# Mutating a minibinder against a Deinococcus phosphoglycerate mutase family protein

The starting design is an 81-residue minibinder that interleaves its strands with those of its target, a phosphoglycerate mutase family protein from Deinococcus (possibly a single domain of it). All structures and binding effects here are computed, and none has been tested experimentally.

Target sequence: MNIILVRHAQSANNLLYDETGSSEGRHADPPLTELGHTQAAALADFARTDATWQGVTHLYCSLTRRAVQTAAPLAAALGLGVQGLALAYEAGGLFQRDAEGVPQPVPGLTHAELLAESPALRWPPELPPAALGGRL

Starting design: QEERRFFVERGVDLRELINLDRFRRILKAIEKRDGIDVDFNRRRAERRPNGRRIVVVFDSDRPNPPDERPNRINIIEFRFR

Backbone model:
């Protein structure tokens, strides 16, 4: 069995860090940048004709906005649903620093909000439809 | 070509973007959702070890690697027996 791990395309937080050298002002659940969407589309275009990628049977993503946005064009290119994975996000989950700089957990997007990012998204069957995608 | 660079040139160096515990949680979630048995620690006989390909799109808030090219997505491939 082969597992291909794809890191999300450029997010707003990646750009912030590249431009400022700091995480000050980061988003808890950043969207892709304009370049990030271009990167995701480029991967999808490659996958449409690549024999290795056309052999993919299952597409999964973590339930963060940036992962779902990256997976959406790839799902269309492969003709697959995107299987959302509960608790597959980075350690620490979604967080925002308070005025003292202490990380505070932040809820992720709902099923309906993530479905707007990718219509091919299939919600984890162990989560109710009203559950949040990220760490609570 | 640059498109082929997505997973060949960066596959070995991307271990810094995902830790082993997170990778195990991802595999366990895949097994739970679709019944695909991906047991890292068990010598389960794989009837077709190269017959299935799975893609996982993951989140990583870490900075990009130092030699990053701006038009690239970081890709890692793992093969299981």
């Amino acid at each position: 069995m082969n597992i291909i791990l794809v890191r999300h395309a450029q997010s707003a937080n990646n750009l912030l860090y590249d431009e400022t050298g700091s995480s000050e002002g980061r988003h808890a659940d950043p969207p892709l940048t304009e370049l990030g969407h271009t990167q995701a589309a480029a991967l999808a275009d490659f996958a449409r004709t690549d024999a290795t990628w056309q052999g993919v049977t299952h597409l999964y993503c973590s339930l963060t906005r940036r992962a779902v946005q990256t997976a959406a064009p790839l799902a269309a290119a492969l003709g697959l649903g995107v299987q959302g994975l509960a608790l597959a996000y980075e350690a620490g989950g979604l967080f925002q620093r308070d005025a003292e700089g202490v990380p505070q957990p932040v809820p992720g997007l709902t099923h309906a909000e993530l479905l707007a990012e990718s219509p091919a998204l299939r919600w984890p069957p162990e989560l109710p439809p009203a559950a949040l995608g990220g760490r609570l | 070509q640059e498109e082929r660079r997505f997973f060949v040139e960066r596959g070995v160096d991307l271990r810094e973007l995902i830790n082993l515990d997170r990778f195990r949680r991802i595999l366990k979630a895949i097994e739970k959702r679709d019944g695909i048995d991906v047991d890292f620690n068990r010598r389960r006989a794989e009837r077709r070890p190269n017959g299935r390909r799975i893609v996982v799109v993951f989140d990583s808030d870490r900075p990009n690697p130092p030699d990053e090219r701006p038009n690239r997505i970081n890709i890692i491939e793992f093969r299981f027996r």

Target residues are always marked "target"; all others belong to the binder. Binder strand 4 (R53 to F58) runs between target segments N2 to H8 and T57 to S62, hydrogen-bonding to both backbones. Strand 5 (I73 to F80) pairs with the other edge of the target's first strand, and helix 2 lies against target Y60, L85 and A88. Each design mutates the template, meaning the best design so far.

## I18K and R52M

What do the loop mutations I18K and R52M do?

Prediction: They are harmless, and the template stays. K18 loses isoleucine's contact with target L5, while M52 keeps the backbone bond to target N2 and adds packing against target M1 and H58. Loss and gain may cancel, or both may be minor.

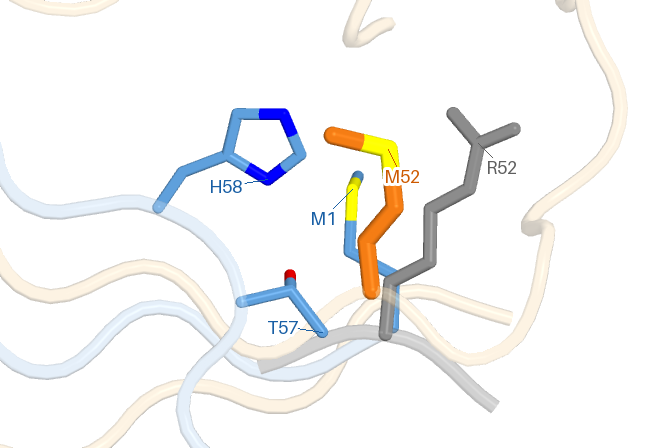
R52M, with the old side chain gray, the new one orange, and target M1, T57 and H58 blue. In every panel, a dashed line is a polar contact in that particular model; the text follows the consensus of the predictions, so the two can differ.

## I18Q and N64F

How do I18Q and N64F, also in loops, fare?

Prediction: The pair is harmful and is dropped. I18 touches target L5 and N64 hydrogen-bonds to target R7, but the mutant cannot be placed reliably. Since I18K is tolerated, phenylalanine's inability to form that bond is a plausible, unproven cause.

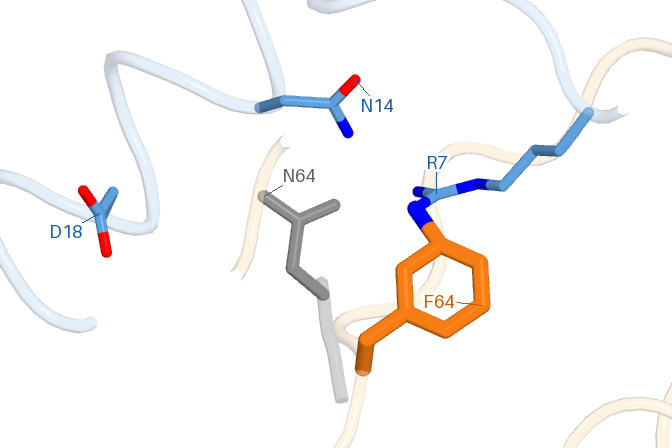
N64F with target R7, N14 and D18.

## R33V and I76L

What follows from R33V in helix 2 and I76L in strand 5?

Prediction: Expected binding is unchanged, as is the template. V33 still touches target Q83 and P125 but lacks arginine's hydrogen bonds, which suggests they are dispensable. L76 adds side-chain packing to its backbone bond with target L5.

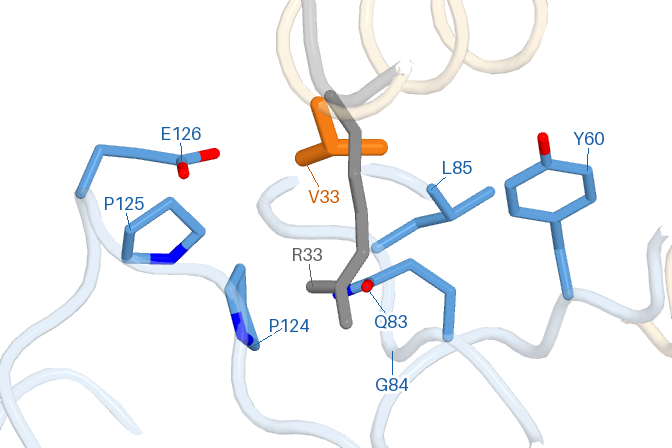
R33V with target Q83, G84 and P125.

## E3D and E68W

Do E3D in helix 1 and the loop mutation E68W matter?

Prediction: They are harmless and are not kept. Neither glutamate has a steady target partner, nor does D3, and W68 only grazes target D18. Both positions appear peripheral.

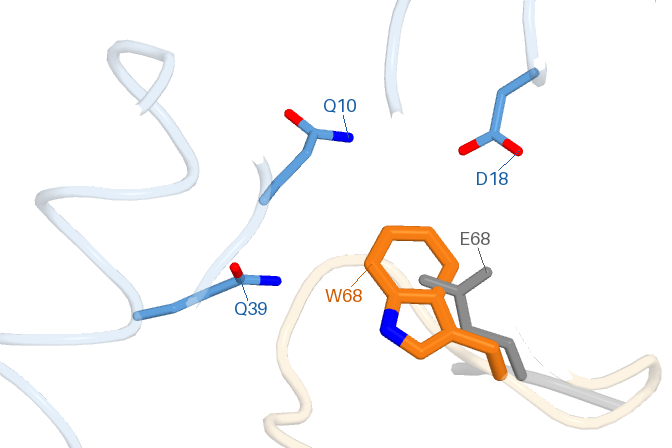
E68W with target Q10, D18 and Q39.

## F58Q and D61Q

What happens with F58Q in strand 4 and D61Q in the following loop?

Prediction: The effect is neutral, so the template stands. Q58 packs less widely than phenylalanine but keeps the backbone bonds to target V6 and H8, which may matter more than the ring. Q61 exchanges aspartate's links to target N13 and R26 for packing against target E90 and a bond to target G93.

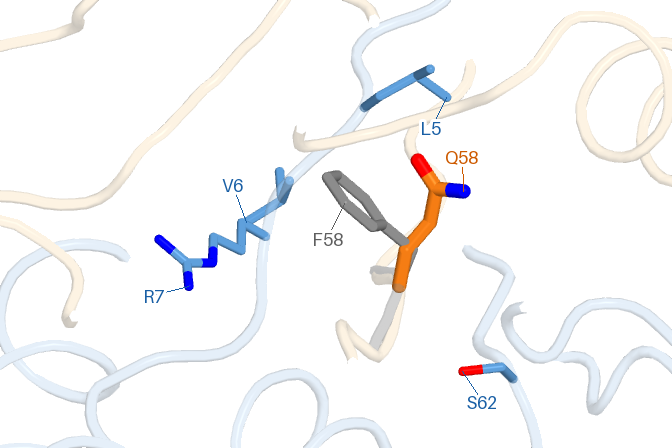
F58Q with target L5, V6 and R7.

## R62K, I76V and F80M

How does the loop mutation R62K combine with I76V and F80M in strand 5?

Prediction: The set is harmless and is not adopted. The positions keep their respective bonds to target R7, L5 and M1. These use the binder's backbone, which probably explains the tolerance. Flexible, nonpolar M80 also covers target I3, as phenylalanine does.

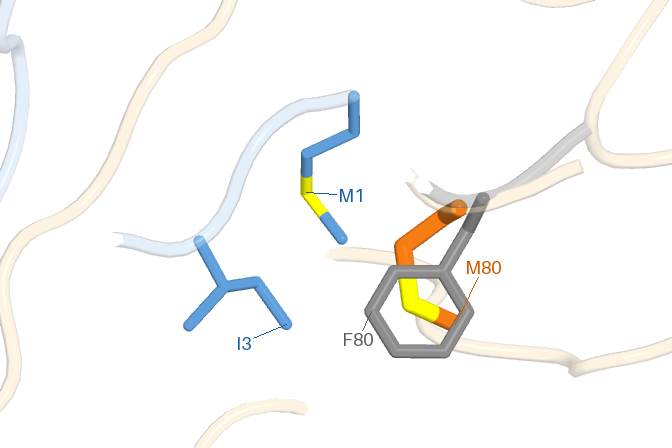
F80M with target M1 and I3.

## R4H, F6I and L17M

What comes of R4H and F6I in helix 1, with L17M in a loop?

Prediction: They make no real difference, and the template holds. H4 loses a glancing contact with target F46, and I6 loses the packing against target L43. M17 takes over leucine's place against target R7.

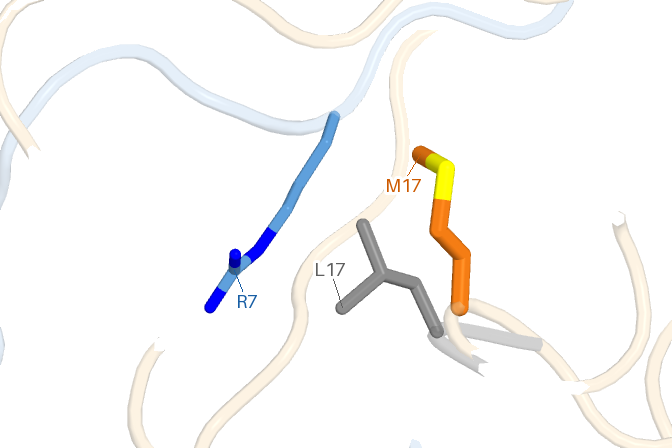
L17M with target R7.

## E3D, F7R and S60N

What if E3D is joined by F7R in strand 1 and S60N in a loop?

Prediction: The combination is harmless but is not retained. Position 3 stays clear of the target, and F7 has only a faint contact with target W53 to lose. N60 preserves serine's backbone bonds and adds a side-chain bond to target R7, without evident net benefit.

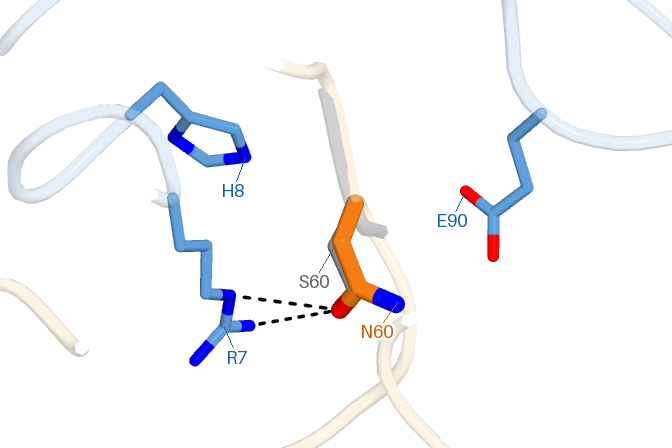
S60N with target R7, H8 and E90.

## N74Y, I76W and F78M

How does strand 5 respond to N74Y, I76W and F78M?

Prediction: Modelled binding holds level, leaving the template in place. Backbone pairing survives throughout, although Y74 loses asparagine's side-chain bond to target R7. W76 picks up packing against target L5 as M78 gives it up, so one may compensate for the other.

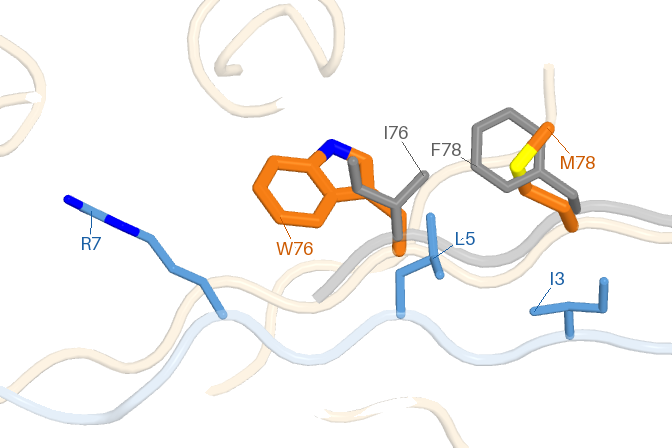
F78M and I76W with target I3, L5 and R7.

## D59N and I76V

What is the effect of the loop mutation D59N alongside I76V?

Prediction: The pair is harmless and is not kept. Neutral N59 retains the bonds to target S62 but loses the salt bridge to target R66. It also removes a negative charge close to target E90, a possible offset. V76 remains paired with target L5.

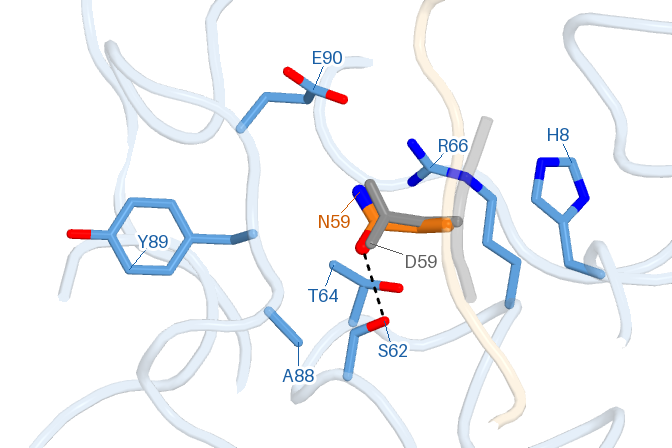
D59N with target S62, R66 and E90.

## E3W, F23V and N74Q

How do E3W, the helix 2 mutation F23V, and N74Q perform?

Prediction: Together they are harmful, so the template stays. W3 finds no steady partner, and the short V23 hardly reaches target L5, where phenylalanine packs. Q74 loses the side-chain bond to target R7, but earlier designs shed that harmlessly. This points toward F23V without isolating it.

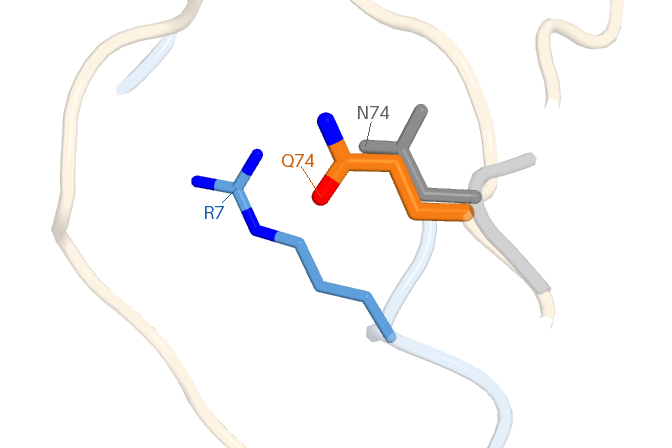
N74Q with target R7.

## R52Q and F58L

What do R52Q and F58L, at opposite ends of strand 4, change?

Prediction: They are harmless and are not carried forward. Q52 keeps the backbone bond to target N2. L58 no longer packs against target V6 and R7, but its backbone pairing and contact with target L5 seem sufficient.

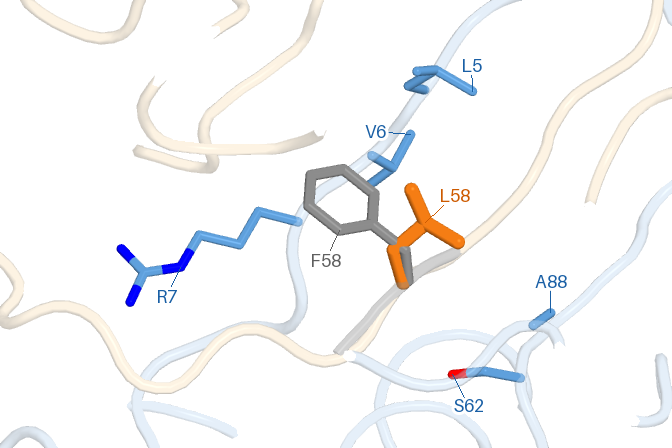
F58L with target L5, V6 and R7.

## D34F, F58D and F80K

What results from D34F in helix 2, combined with F58D and F80K?

Prediction: The set is severely harmful and is discarded. In the template, D34 bonds to target Y60, F58 covers target L5 and V6, and F80 covers target I3. The mutant has no trustworthy modelled position. Positions 58 and 80 accept uncharged replacements, so charges beside nonpolar strand residues may be the problem, though D34F could contribute.

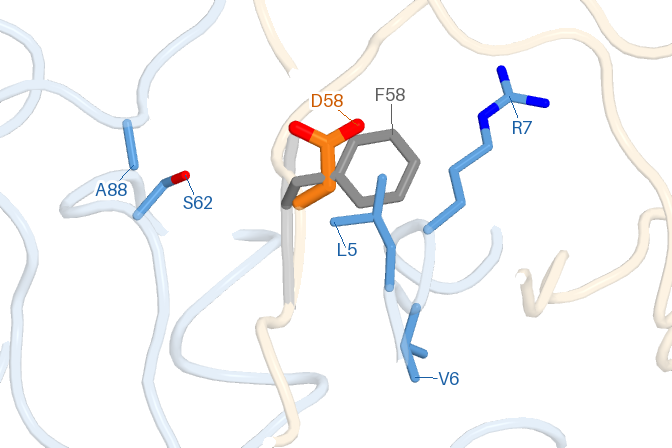
F58D with target L5, V6 and R7.

## A29E and R52L

Where do A29E in helix 2 and the loop mutation R52L lead?

Prediction: They are helpful, and this design becomes the template. E29 keeps alanine's contact with target L85 and reaches the backbone of target A86 and L87 with hydrogen bonds, despite the like charge of target E126 nearby. L52 adds packing against target M1. Elsewhere, F6 gains contact with target T38, Q39 and A42, while R33 leaves target Q83. Since R52M reaches target M1 without net benefit, A29E may matter more, but neither mutation is tested alone.

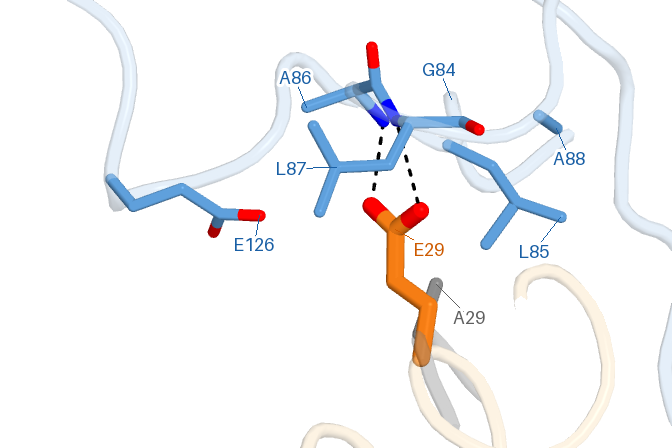
A29E with target L85, A86, L87 and E126.

## F58L and E77T

How does this template take F58L with E77T in strand 5?

Prediction: The pair is helpful and joins the template. L58 keeps its backbone bonds but loses the ring's packing, while L17 gains contact with target L5. T77 gives up glutamate's bond to target N2 and only brushes target I3 and I4. These contacts do not explain the gain; threonine's preference for strands might contribute.

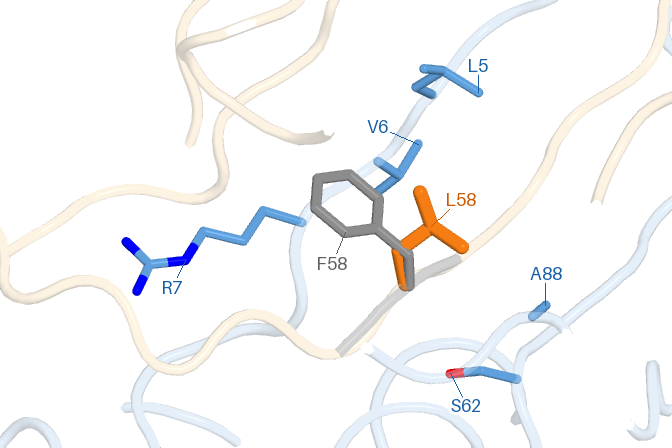
F58L with target L5, V6 and R7.

## R4I and I30Y

What do the helix mutations R4I and I30Y bring?

Prediction: They are very harmful and are dropped. In the template, R4 rests against target F46, and I30 against target Y60 and L85. No dependable complex emerges for the mutant. Tyrosine may be too bulky at position 30, although R4I cannot be excluded.

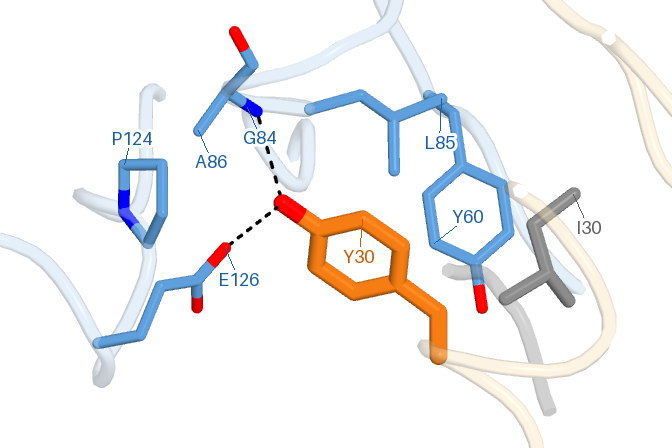
I30Y with target Y60 and L85.

## F6Y, I18Y and R53L

How does a design with F6Y, I18Y and the strand 4 mutation R53L compare?

Prediction: The combination is strongly harmful, and the template stands. Y6 loses contact with target L35, while Y18 stays against target L5 and adds a bond to target R7. L53 loses hydrogen bonds to the backbone of target T52 and H58. Elsewhere, L17 leaves target L5 and D61 loses a salt bridge to target R66. The losses are too scattered to blame on one mutation.

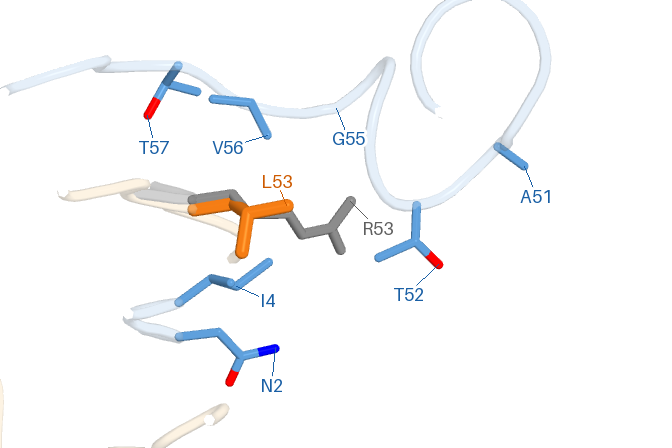
R53L with target N2, T52 and T57.

## D34L, R53Q and F78I

How does a design with D34L, R53Q and F78I fare?

Prediction: The set is helpful and enters the template. L34 trades aspartate's hydrogen bond to target Y60 for packing against target H58. Q53 loses the bond to target T52 but, unlike L53, keeps the backbone pairing with target H58 and hydrogen-bonds to target N2. I78, a good strand former, preserves the contacts with target I3 and L5. Added nonpolar packing and a well-placed amide may both contribute.

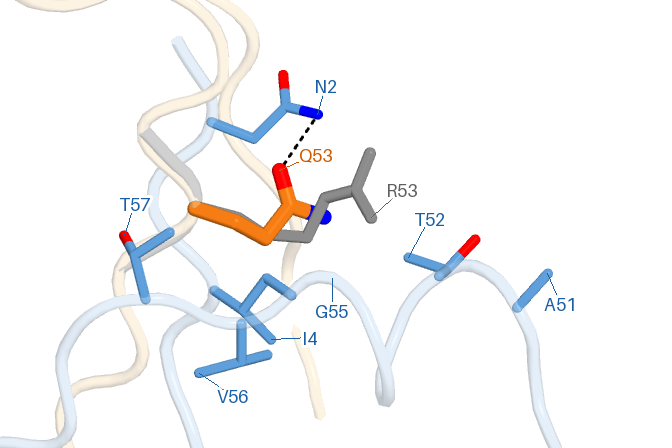
R53Q with target N2, I4 and T57.

## V38I and D67S

What about V38I in strand 2 and the loop mutation D67S?

Prediction: They are harmless, and the template is unchanged. I38 touches target M1 as valine does, and position 67 has no steady partner either way. Packing lost elsewhere, including I36 against target M1, has little apparent cost.

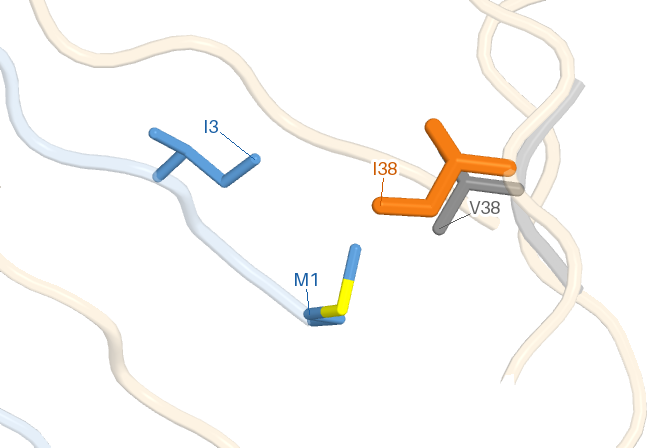
V38I with target M1 and I3.

## A29E, D34L, R52L, R53Q, F58L, E77T and F78I together

The best design overall carries these mutations. It is predicted to bind far better than the starting design, with a confidently modelled interface.

Final design: QEERRFFVERGVDLRELINLDRFRRILKEIEKRLGIDVDFNRRRAERRPNGLQIVVVLDSDRPNPPDERPNRINIITIRFR

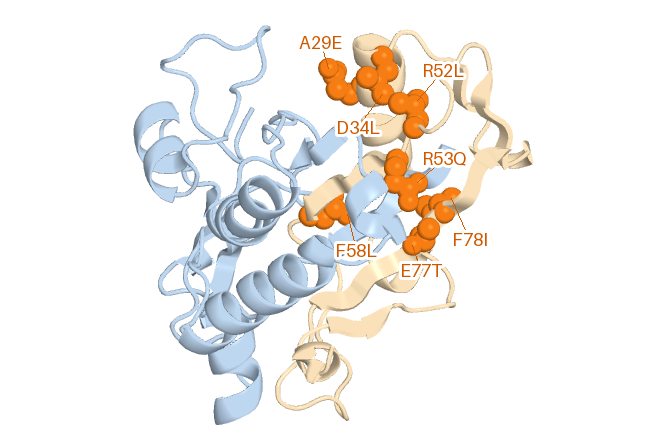
The final complex, with the target pale blue, the binder pale orange and the mutated side chains as orange spheres.

## What this target wants

The predictions favor a binder that completes the target's sheet through backbone bonds from strands 4 and 5. Branched nonpolar residues at positions 54 to 57 pack against target I4, L5, V6 and Y60, though no design varies them. Around this core, the favored combination has leucine at 52 and 58, glutamine at 53 to bond with target N2, and strand-forming threonine and isoleucine at 77 and 78.

In helix 2, the models favor phenylalanine at 23 to reach target L5, glutamate at 29 beside target L85, isoleucine at 30 against target Y60, and leucine at 34 against target H58. In the loop, they favor keeping polar N64 by target R7.

The changes to avoid, each inferred from combined mutations, are charges at 58 and 80, a small side chain at 23, aromatic rings at 30 and 64, and leucine at 53 together with tyrosines at 6 and 18.